The target was the IrrE N-terminal-like domain-containing protein from Desulfosporosinus metallidurans, and the starting design was a 66-residue helical minibinder.

Target sequence: MIKGRTNWTIAHELGHIILNHFIEFDIDNLNDEEHDILDREAEIFARELLMPREWVKSNCEHPLTISILAKLKNLFDVSWQAITYRLDELNIYSKDYVLSLHEARKIEKET

Starting design: MLSREERIRRAAEFFERIAAEMGFDEEELMAALEAALGSDDDDERDEAGRELYRRFFAPYADELNQ

Predicted starting complex, target first:
């Protein structure tokens, strides 16, 4: 399993490689649209590799709490933004709901 | 006929399977990738990406392309 911010960078580049981006495209001469498409594809690959959907679904307890969210973040060793995005992407919890948990956690730490 | 996103998801699932089941040399790939990411030269990094695909994933292209 790949860890942390280094893991994201490695997973993202692995996405470009396995999706054949370096052979099918002139990487040094991408226009903005091509760059966005290829980057988005590598991001989809990285999210699936680092946070497999079946593992997210089976480990996500309901209703979602700050404690459960922290367990998920630690299980996958990803950023809060990454796990938030993934839960919304998988239609498990809305981005707004997860962000409200982040705000509650942030307020608790300040007190 | 699979959507682009679904093909990408299957590529990630396929990588996990080949690392575990088919004797894929994941450690050699990861070491090569880490070395390439450490390069200051964009041309070296791009060529490493092409070489890594050819070496590690081209043999599985039929399965990846369905």
């Amino acid at each position: 399993m790949i860890k942390g911010r280094t893991n994201w960078t490695i997973a993202h580049e692995l996405g470009h490689i396995i999706l054949n981006h370096f052979i099918e495209f002139d990487i040094d001469n991408l226009n903005d649209e091509e760059h966005d498409i290829l980057d988005r594809e590598a991001e989809i690959f990285a999210r699936e590799l680092l946070m497999p959907r079946e593992w997210v679904k089976s480990n996500c307890e309901h209703p979602l709490t700050i404690s459960i969210l922290a367990k998920l973040k630690n299980l996958f060793d990803v950023s809060w933004q990454a796990i938030t995005y993934r839960l919304d992407e998988l239609n498990i919890y809305s981005k707004d709901y997860v962000l409200s948990l982040h705000e509650a956690r942030k307020i608790e730490k300040e007190t | 006929m699979l959507s682009r996103e679904e093909r990408i998801r299957r590529a990630a699932e396929f990588f996990e399977r080949i690392a575990a089941e088919m004797g894929f040399d994941e450690e050699e790939l990861m070491a090569a990738l880490e070395a390439a990411l450490g390069s200051d030269d964009d041309d070296e990094r791009d060529e490493a990406g092409r070489e890594l695909y050819r070496r590690f994933f081209a043999p599985y292209a039929d399965e990846l392309n369905q």

The binder lay across a largely hydrophobic, helical face of the target. In its first helix, Ile8, Ala11 and Ala12 gathered around the target's Phe45, Phe15 touched the target's Leu14, Ile18 and Leu49, and Arg4 formed a salt bridge with the target's Glu41. Its second helix set Met30, Leu33 and Leu37 along the target's Ile10 and Leu14. Its third covered the target's Ile17, Ile18, Phe22 and Ile23, chiefly through Arg50, Tyr53 and Phe57.

All structures and outcomes here were computed, with each verdict resting on a predicted interface and none on an experiment. Each round was compared with the baseline, the best design up to that point.

## Round 1: R9E + R17Q

R9E + R17Q was predicted to be deleterious. In the binder's first helix, Arg9 had rested against the target's Glu48, close to the like-charged Arg53, while Arg17 had no consistent contact with the target. The variant could not be placed with confidence, so its contacts offered no explanation and neither substitution could be singled out. The starting design remained the baseline.

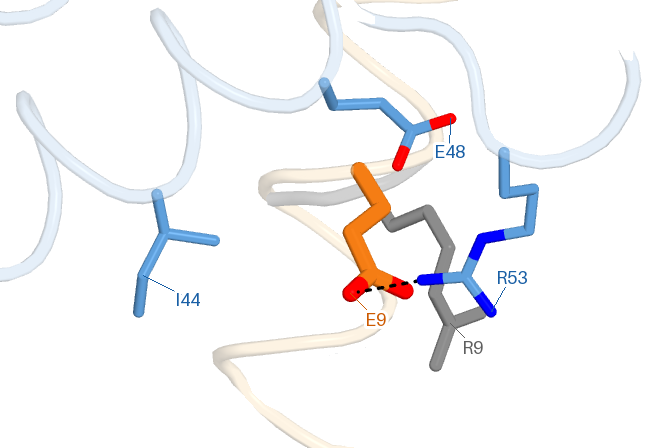
R9E is shown near the target's Ile44, Glu48 and Arg53, with the old side chain gray, the new one orange and target residues blue, as in the other close-ups. Only one of the repeated predictions is pictured each time, with dashes for its possible hydrogen bonds; a bond that most other predictions lack is treated as absent in the text.

## Round 2: G49L

With G49L, predicted affinity decreased. Gly49, in the binder's third helix, had only grazed the target's Ile17 and Phe22. Leucine could in principle have filled the space beside these hydrophobic residues, but no reliable binding mode emerged. Its branched shape may have fitted the gap poorly, and the substitution was dropped.

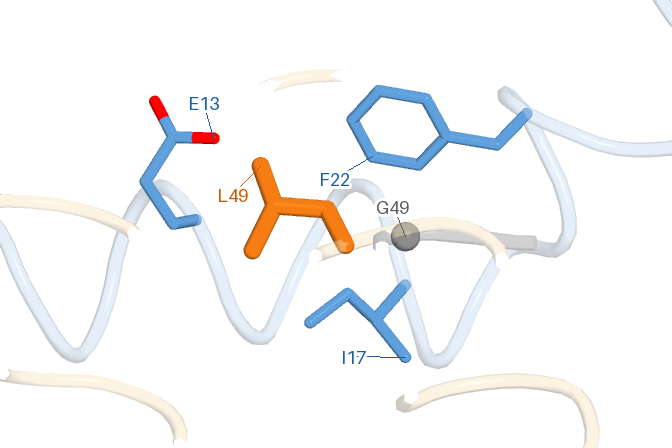
G49L is shown with the target's Glu13, Ile17 and Phe22.

## Round 3: A12Y

The A12Y variant was expected to be a weaker binder. The binder's Ala12 had sat snugly against the target's Phe45, Glu48 and Leu49, and with tyrosine there the placement of the binder became uncertain. The likely reason was crowding, since a helix lying this close to its partner has room for a methyl group but hardly for a ring. Alanine stayed.

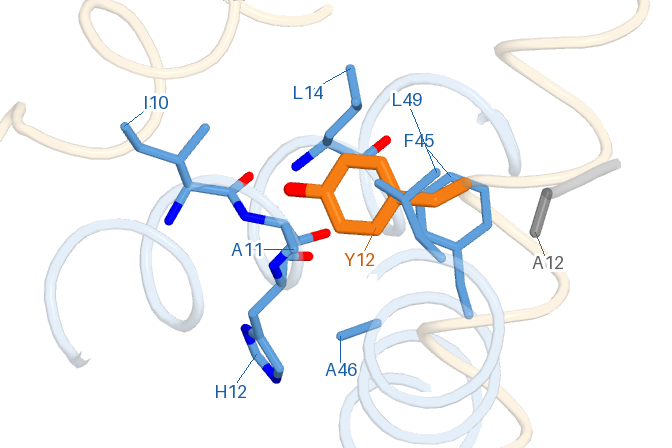
A12Y is laid onto the earlier design's pose, among the target's Ile10, Ala11, His12, Leu14, Phe45, Ala46 and Leu49.

## Round 4: R4K + E13D + L37M + Y53I

Together, R4K + E13D + L37M + Y53I were predicted to be damaging. On the binder, Arg4 had paired with the target's Glu41, Glu13 had lain near the target's Glu48, and Leu37 had touched the target's Ile10 and Glu13. The binder's Tyr53 had spanned the target's Ile17, Ile18, Asn20 and Ile23. Exchanging that broad ring for a shorter, branched side chain was a plausible cost, but the variant had no dependable pose and the substitutions could not be separated. None was kept.

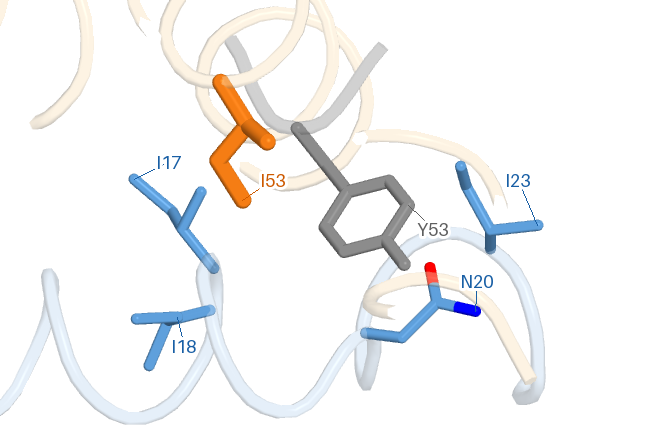
Y53I is laid onto the earlier design's pose, beside the target's Ile17, Ile18, Asn20 and Ile23.

## Round 5: G49Y

G49Y produced a large increase in predicted affinity. Where the binder's glycine had hardly reached the target, tyrosine packed against the target's Glu13, Ile17 and Phe22. The binder's Leu37 also picked up a contact with the target's Thr9.

Given the result with leucine, added bulk alone did not seem to be the explanation. A flat ring probably suited the space by the target's Ile17 and Phe22, while its hydroxyl offered a polar partner for the target's Glu13. This design became the baseline.

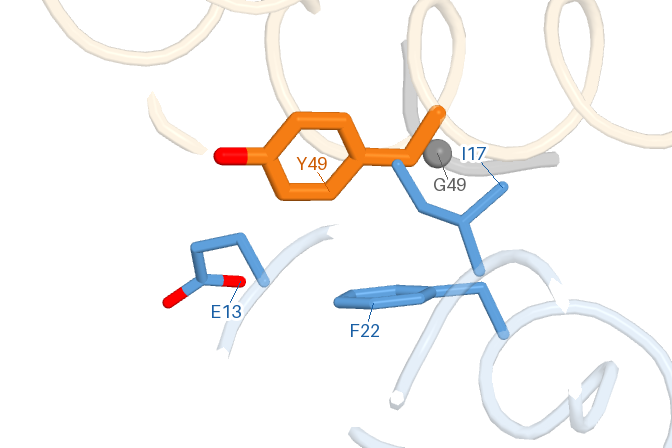
G49Y is shown with the target's Glu13, Ile17 and Phe22.

## Round 6: F15Q + E26P + Y49F + F57E

The combination F15Q + E26P + Y49F + F57E was predicted to be strongly deleterious, and it yielded no trustworthy complex. The binder's Phe15 and Phe57 had both covered the target's Leu14 and Ile18, so these substitutions brought polar groups to a hydrophobic patch. The binder's Glu26 had hydrogen-bonded to the backbone of the target's Met1 and Ile2, which a proline side chain cannot do, and Y49F removed the hydroxyl from the ring beside the target's Glu13. Any of these could have contributed. The baseline was unchanged.

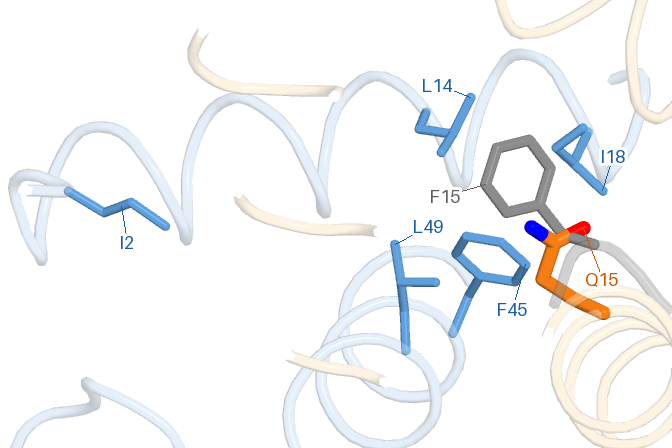
F15Q is shown with the target's Ile2, Leu14, Ile18, Phe45 and Leu49.

## Round 7: F15R + E16F

Predicted affinity fell with F15R + E16F. In the binder's first helix, Arg15 made only glancing contact with the target's Leu14, Ile18 and Leu49, where phenylalanine had packed well. Next to it, Phe16 kept the glutamate's contact with the target's Leu49 and reached Pro52 in place of Met1. The binder's Glu26 also lost its hold on the target's N-terminus. Trading an aromatic ring for a charge on the hydrophobic patch probably outweighed anything gained at the edge, although neither substitution was tested alone. Both were discarded.

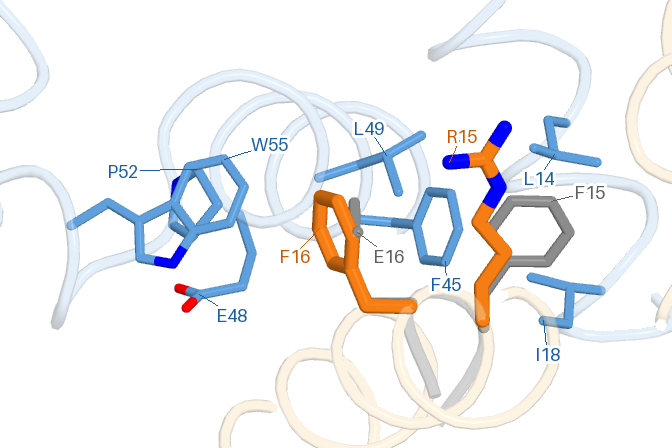
F15R + E16F is shown with the target's Leu14, Ile18, Phe45, Glu48, Leu49, Pro52 and Trp55.

## Round 8: R9L

R9L was predicted to be neutral. Leucine at binder position 9 still rested on the target's Glu48 and removed the positive charge near the target's Arg53. Elsewhere, the binder's Ala11 gained a contact with the target's Ile18, while its Glu5 lost one with the target's Ile44. Arginine therefore seemed dispensable here, but removing it brought no net benefit, and the baseline stood.

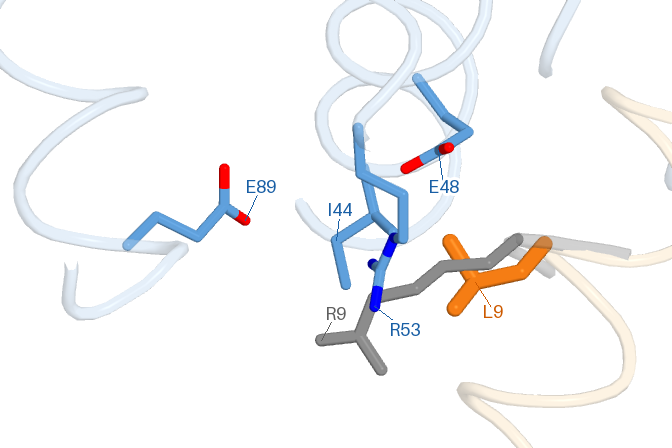
R9L is shown with the target's Ile44, Glu48, Arg53 and Glu89.

## Round 9: F15Y + A19V

The F15Y + A19V design was expected to be a stronger binder. The binder's Tyr15 kept the contacts that phenylalanine had made with the target's Ile2, Leu14, Ile18 and Leu49. Its Val19 had no stable partner on the target, whereas alanine had touched Met1, and its Glu26 also stopped packing against that residue. These contacts did not explain the gain or assign it to either substitution, though they showed that tyrosine could cover the same patch as phenylalanine. Both were carried into the new baseline.

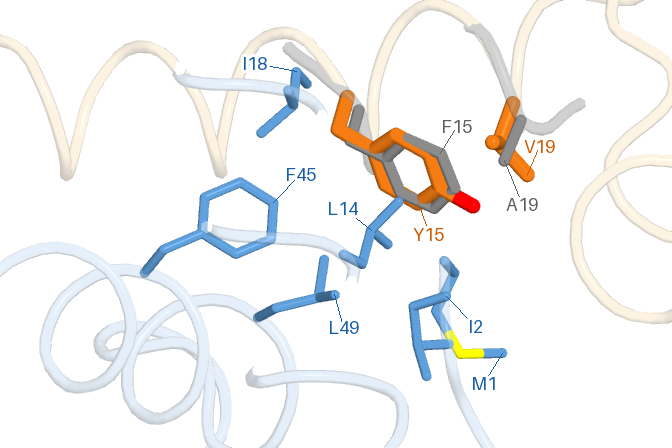
F15Y + A19V is shown with the target's Met1, Ile2, Leu14, Ile18, Phe45 and Leu49.

## Round 10: L37M

L37M left predicted affinity essentially unchanged. In the binder's second helix, Leu37 had touched the target's Thr9, and the longer, more flexible methionine reached Ile10 and Glu13 as well. The target's Ile10 also gained a contact with the binder's Glu34 and lost one with its Leu33. The packing seemed to have been redistributed without improving, and leucine was retained.

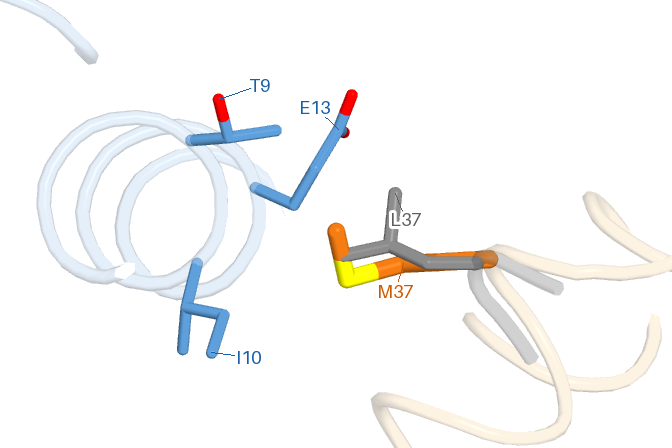
L37M is shown with the target's Thr9, Ile10 and Glu13.

## Round 11: M30I

M30I was predicted to be tolerated, with no clear gain or loss. The binder's Met30 had lain against the target's Ile2, and isoleucine met Ile10 instead. Along the same binder helix, Leu29, Leu33 and Glu34 gained contacts with the target's Leu14, Glu13 and Ile10 respectively, while Leu37 left the target's Thr9. This helix appeared able to pack in several roughly equivalent ways. The substitution was not adopted.

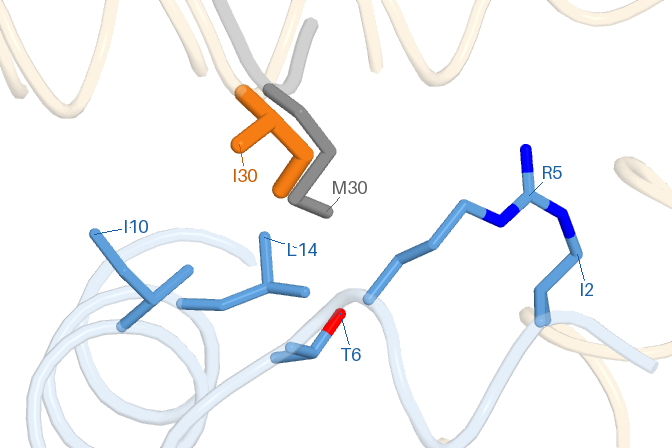
M30I is shown with the target's Ile2, Arg5, Thr6, Ile10 and Leu14.

## Round 12: L29F + L37M

The pair L29F + L37M was predicted to be neutral. The binder's Phe29 settled onto the target's Leu14, which leucine had only brushed, and its Met37 again spanned the target's Thr9, Ile10 and Glu13. The target's Ile10 gained the binder's Met30 and Glu34 as neighbours but lost its Leu33. Since L37M alone had also been neutral, the larger ring at position 29 seemed to fit without adding much. The baseline stayed as it was.

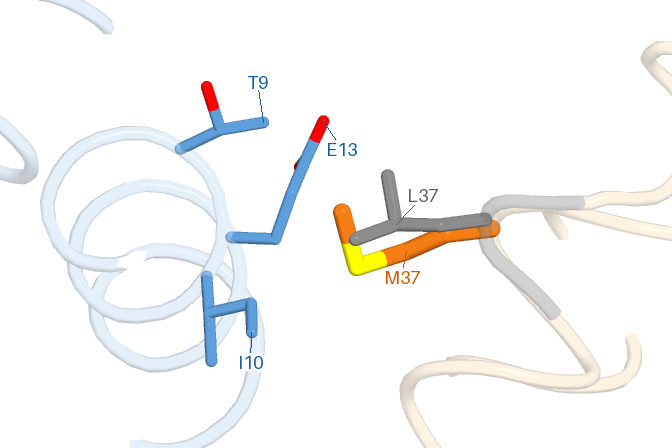
L37M is shown with the target's Thr9, Ile10 and Glu13.

## Round 13: Y15E + L33K

Y15E + L33K was expected to give a much weaker binder. The binder's Tyr15 had covered the target's Ile2, Leu14, Ile18 and Leu49, and its Leu33 had packed against the target's Ile10 and Leu14. With both replaced, the model found no convincing arrangement. Burying charges against these nonpolar residues would be costly because it strips them of water, which probably accounted for the loss, though the share of each substitution was unknown. Neither was kept.

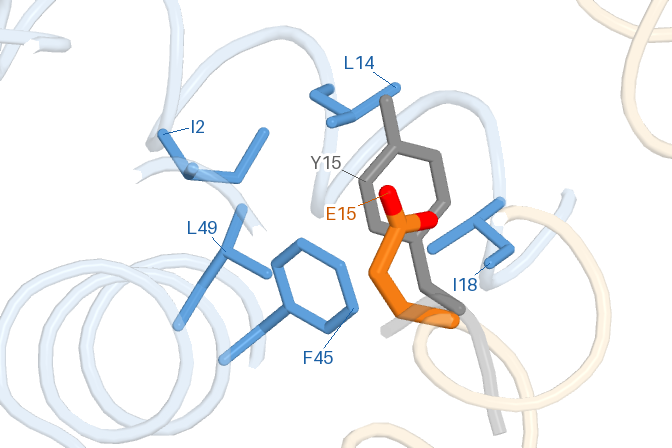
Y15E is laid onto the earlier design's pose, near the target's Ile2, Leu14, Ile18, Phe45 and Leu49.

## Round 14: Y49S + Y53H

For Y49S + Y53H, predicted affinity decreased. In the baseline, the binder's Tyr49 both packed against and hydrogen-bonded to the target's Glu13. Serine still touched the target's Ile17 and Phe22 but lost those interactions with Glu13. The binder's His53 formed hydrogen bonds to the target's Asn20 and the backbone of Ile17, yet gave up the tyrosine's packing on Ile17 and Ile18. The new polar contacts apparently did not make up for the loss of the large rings, and both tyrosines were retained.

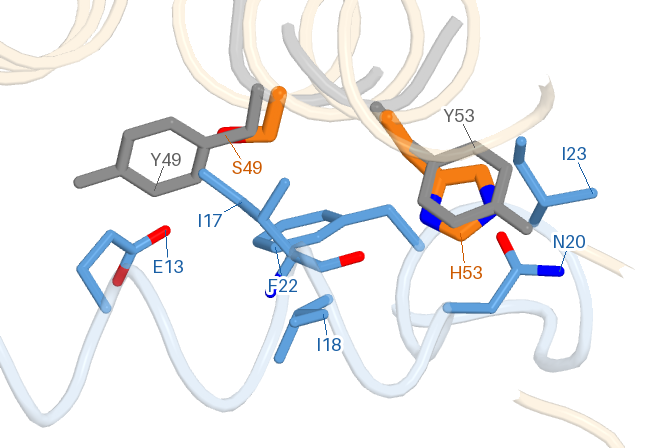
Y49S + Y53H is shown with the target's Glu13, Ile17, Ile18, Asn20, Phe22 and Ile23.

## Round 15: R9K + E26Q + F57K + L64Q

R9K + E26Q + F57K + L64Q was predicted to be severely damaging, and the binder's position could no longer be modelled reliably. R9K preserved the charge near the target's Glu48 and Arg53, and E26Q altered a residue that scarcely reached the target's N-terminus. The likelier causes were the other substitutions, since the binder's Phe57 had covered the target's Leu14, Ile17 and Ile18, and its Leu64 had also rested on the target's Ile18. This echoed round 6, although neither round isolated position 57. The baseline held.

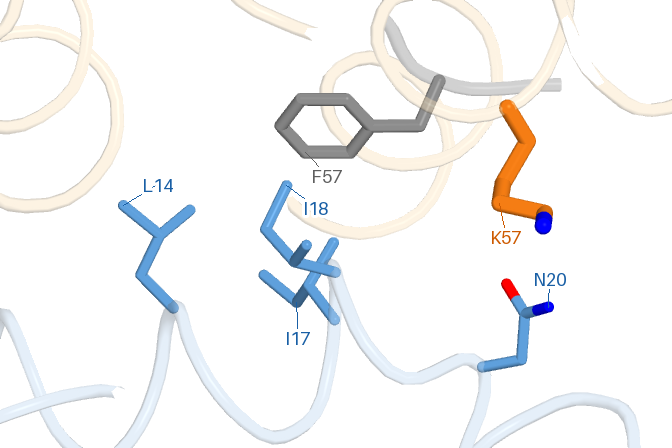
F57K is shown with the target's Leu14, Ile17, Ile18 and Asn20.

## Round 16: R9E + E13D + I18L + L29F

R9E + E13D + I18L + L29F was predicted to be beneficial. The binder's Glu9 formed a salt bridge with the target's Arg53, turning a like-charge pairing into an attraction, although it now placed a negative charge against the target's Glu48. The binder's Asp13 remained near that same glutamate, and its Leu18, like the isoleucine before it, made no lasting target contact. Its Phe29 packed on the target's Leu14, while its Ala12 and Met30 picked up contacts with the target's Leu49 and Ile10 respectively.

The salt bridge was a plausible contributor, but no substitution was isolated. R9E and E13D had each appeared in unfavorable combinations, and L29F in a neutral one, so their value may have depended on the surrounding sequence. All four entered the new baseline.

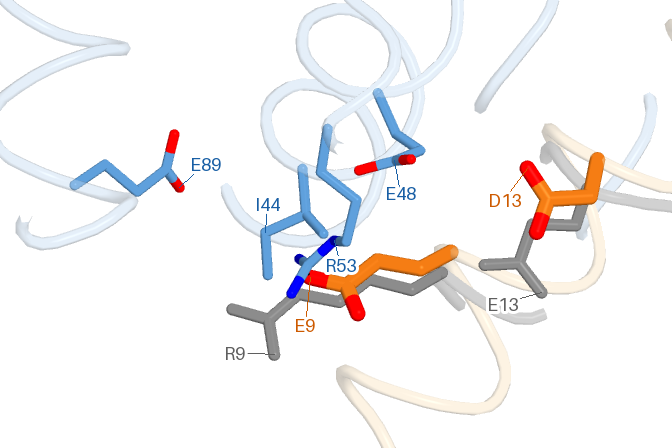
R9E + E13D is shown with the target's Ile44, Glu48, Arg53 and Glu89.

## Round 17: L33H

With L33H, predicted affinity dropped sharply. The binder's Leu33 had packed against the target's Ile10 and Leu14, but the modelled binder now shifted, and His33 lay against the target's Trp55. The binder's Glu5 and Glu16 also lost their contacts with the target's Ile44 and Leu49 respectively. As a lone substitution, this was the most direct evidence that position 33 mattered, probably because a polar ring could not replace leucine on that aliphatic surface. It was rejected.

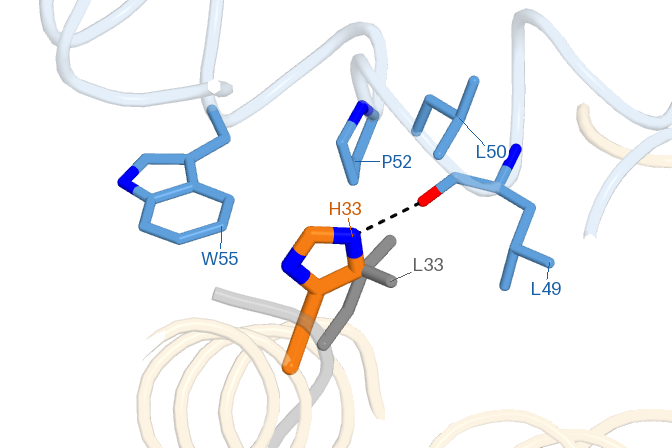
L33H is shown with the old binder laid onto the new pose, near the target's Leu49, Leu50, Pro52 and Trp55.

## The best design and what the target wants

The best design came from round 16 and carried R9E + E13D + F15Y + I18L + A19V + L29F + G49Y relative to the start. It was expected to be a much stronger binder than the starting design, and its interface was modelled with confidence.

Final design: MLSREERIERAADFYERLVAEMGFDEEEFMAALEAALGSDDDDERDEAYRELYRRFFAPYADELNQ

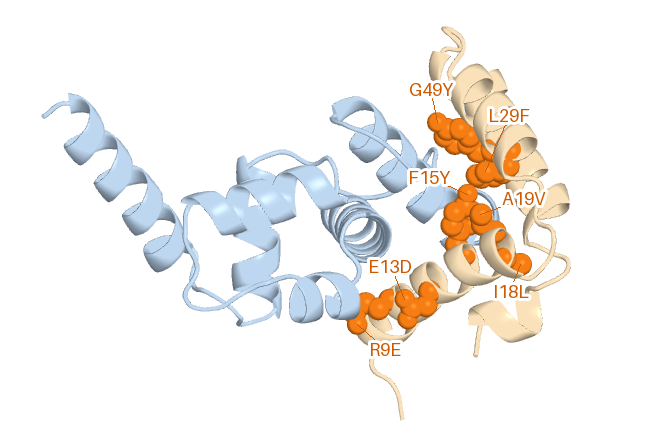
The whole final complex is shown with the target pale blue, the binder pale orange and the side chains that differ from the start as orange spheres.

The predictions favored nonpolar cover over the target's Ile10, Leu14, Ile17 and Ile18. On the binder, this meant an aromatic residue at position 15, leucine at 33, tyrosine at 53 and phenylalanine at 57, although only position 33 among these was tested alone. The clearest gain came from tyrosine at binder position 49, with its ring against the target's Ile17 and Phe22 and a hydrogen bond to the target's Glu13. Leucine was no substitute there.

Against the target's Phe45, the predictions favored keeping the small alanine at binder position 12, beside an Ile8 that was never varied. Binder positions 29, 30 and 37 accepted the other hydrophobic side chains tried, with little effect. At the polar edge, the best design paired its Arg4 with the target's Glu41 and its Glu9 with the target's Arg53, though the worth of each salt bridge remained unresolved.

Above all, the predictions argued against charged or strongly polar side chains at binder positions 15, 33 and 57, a bulky ring at 12, and smaller replacements for the tyrosines at 49 and 53.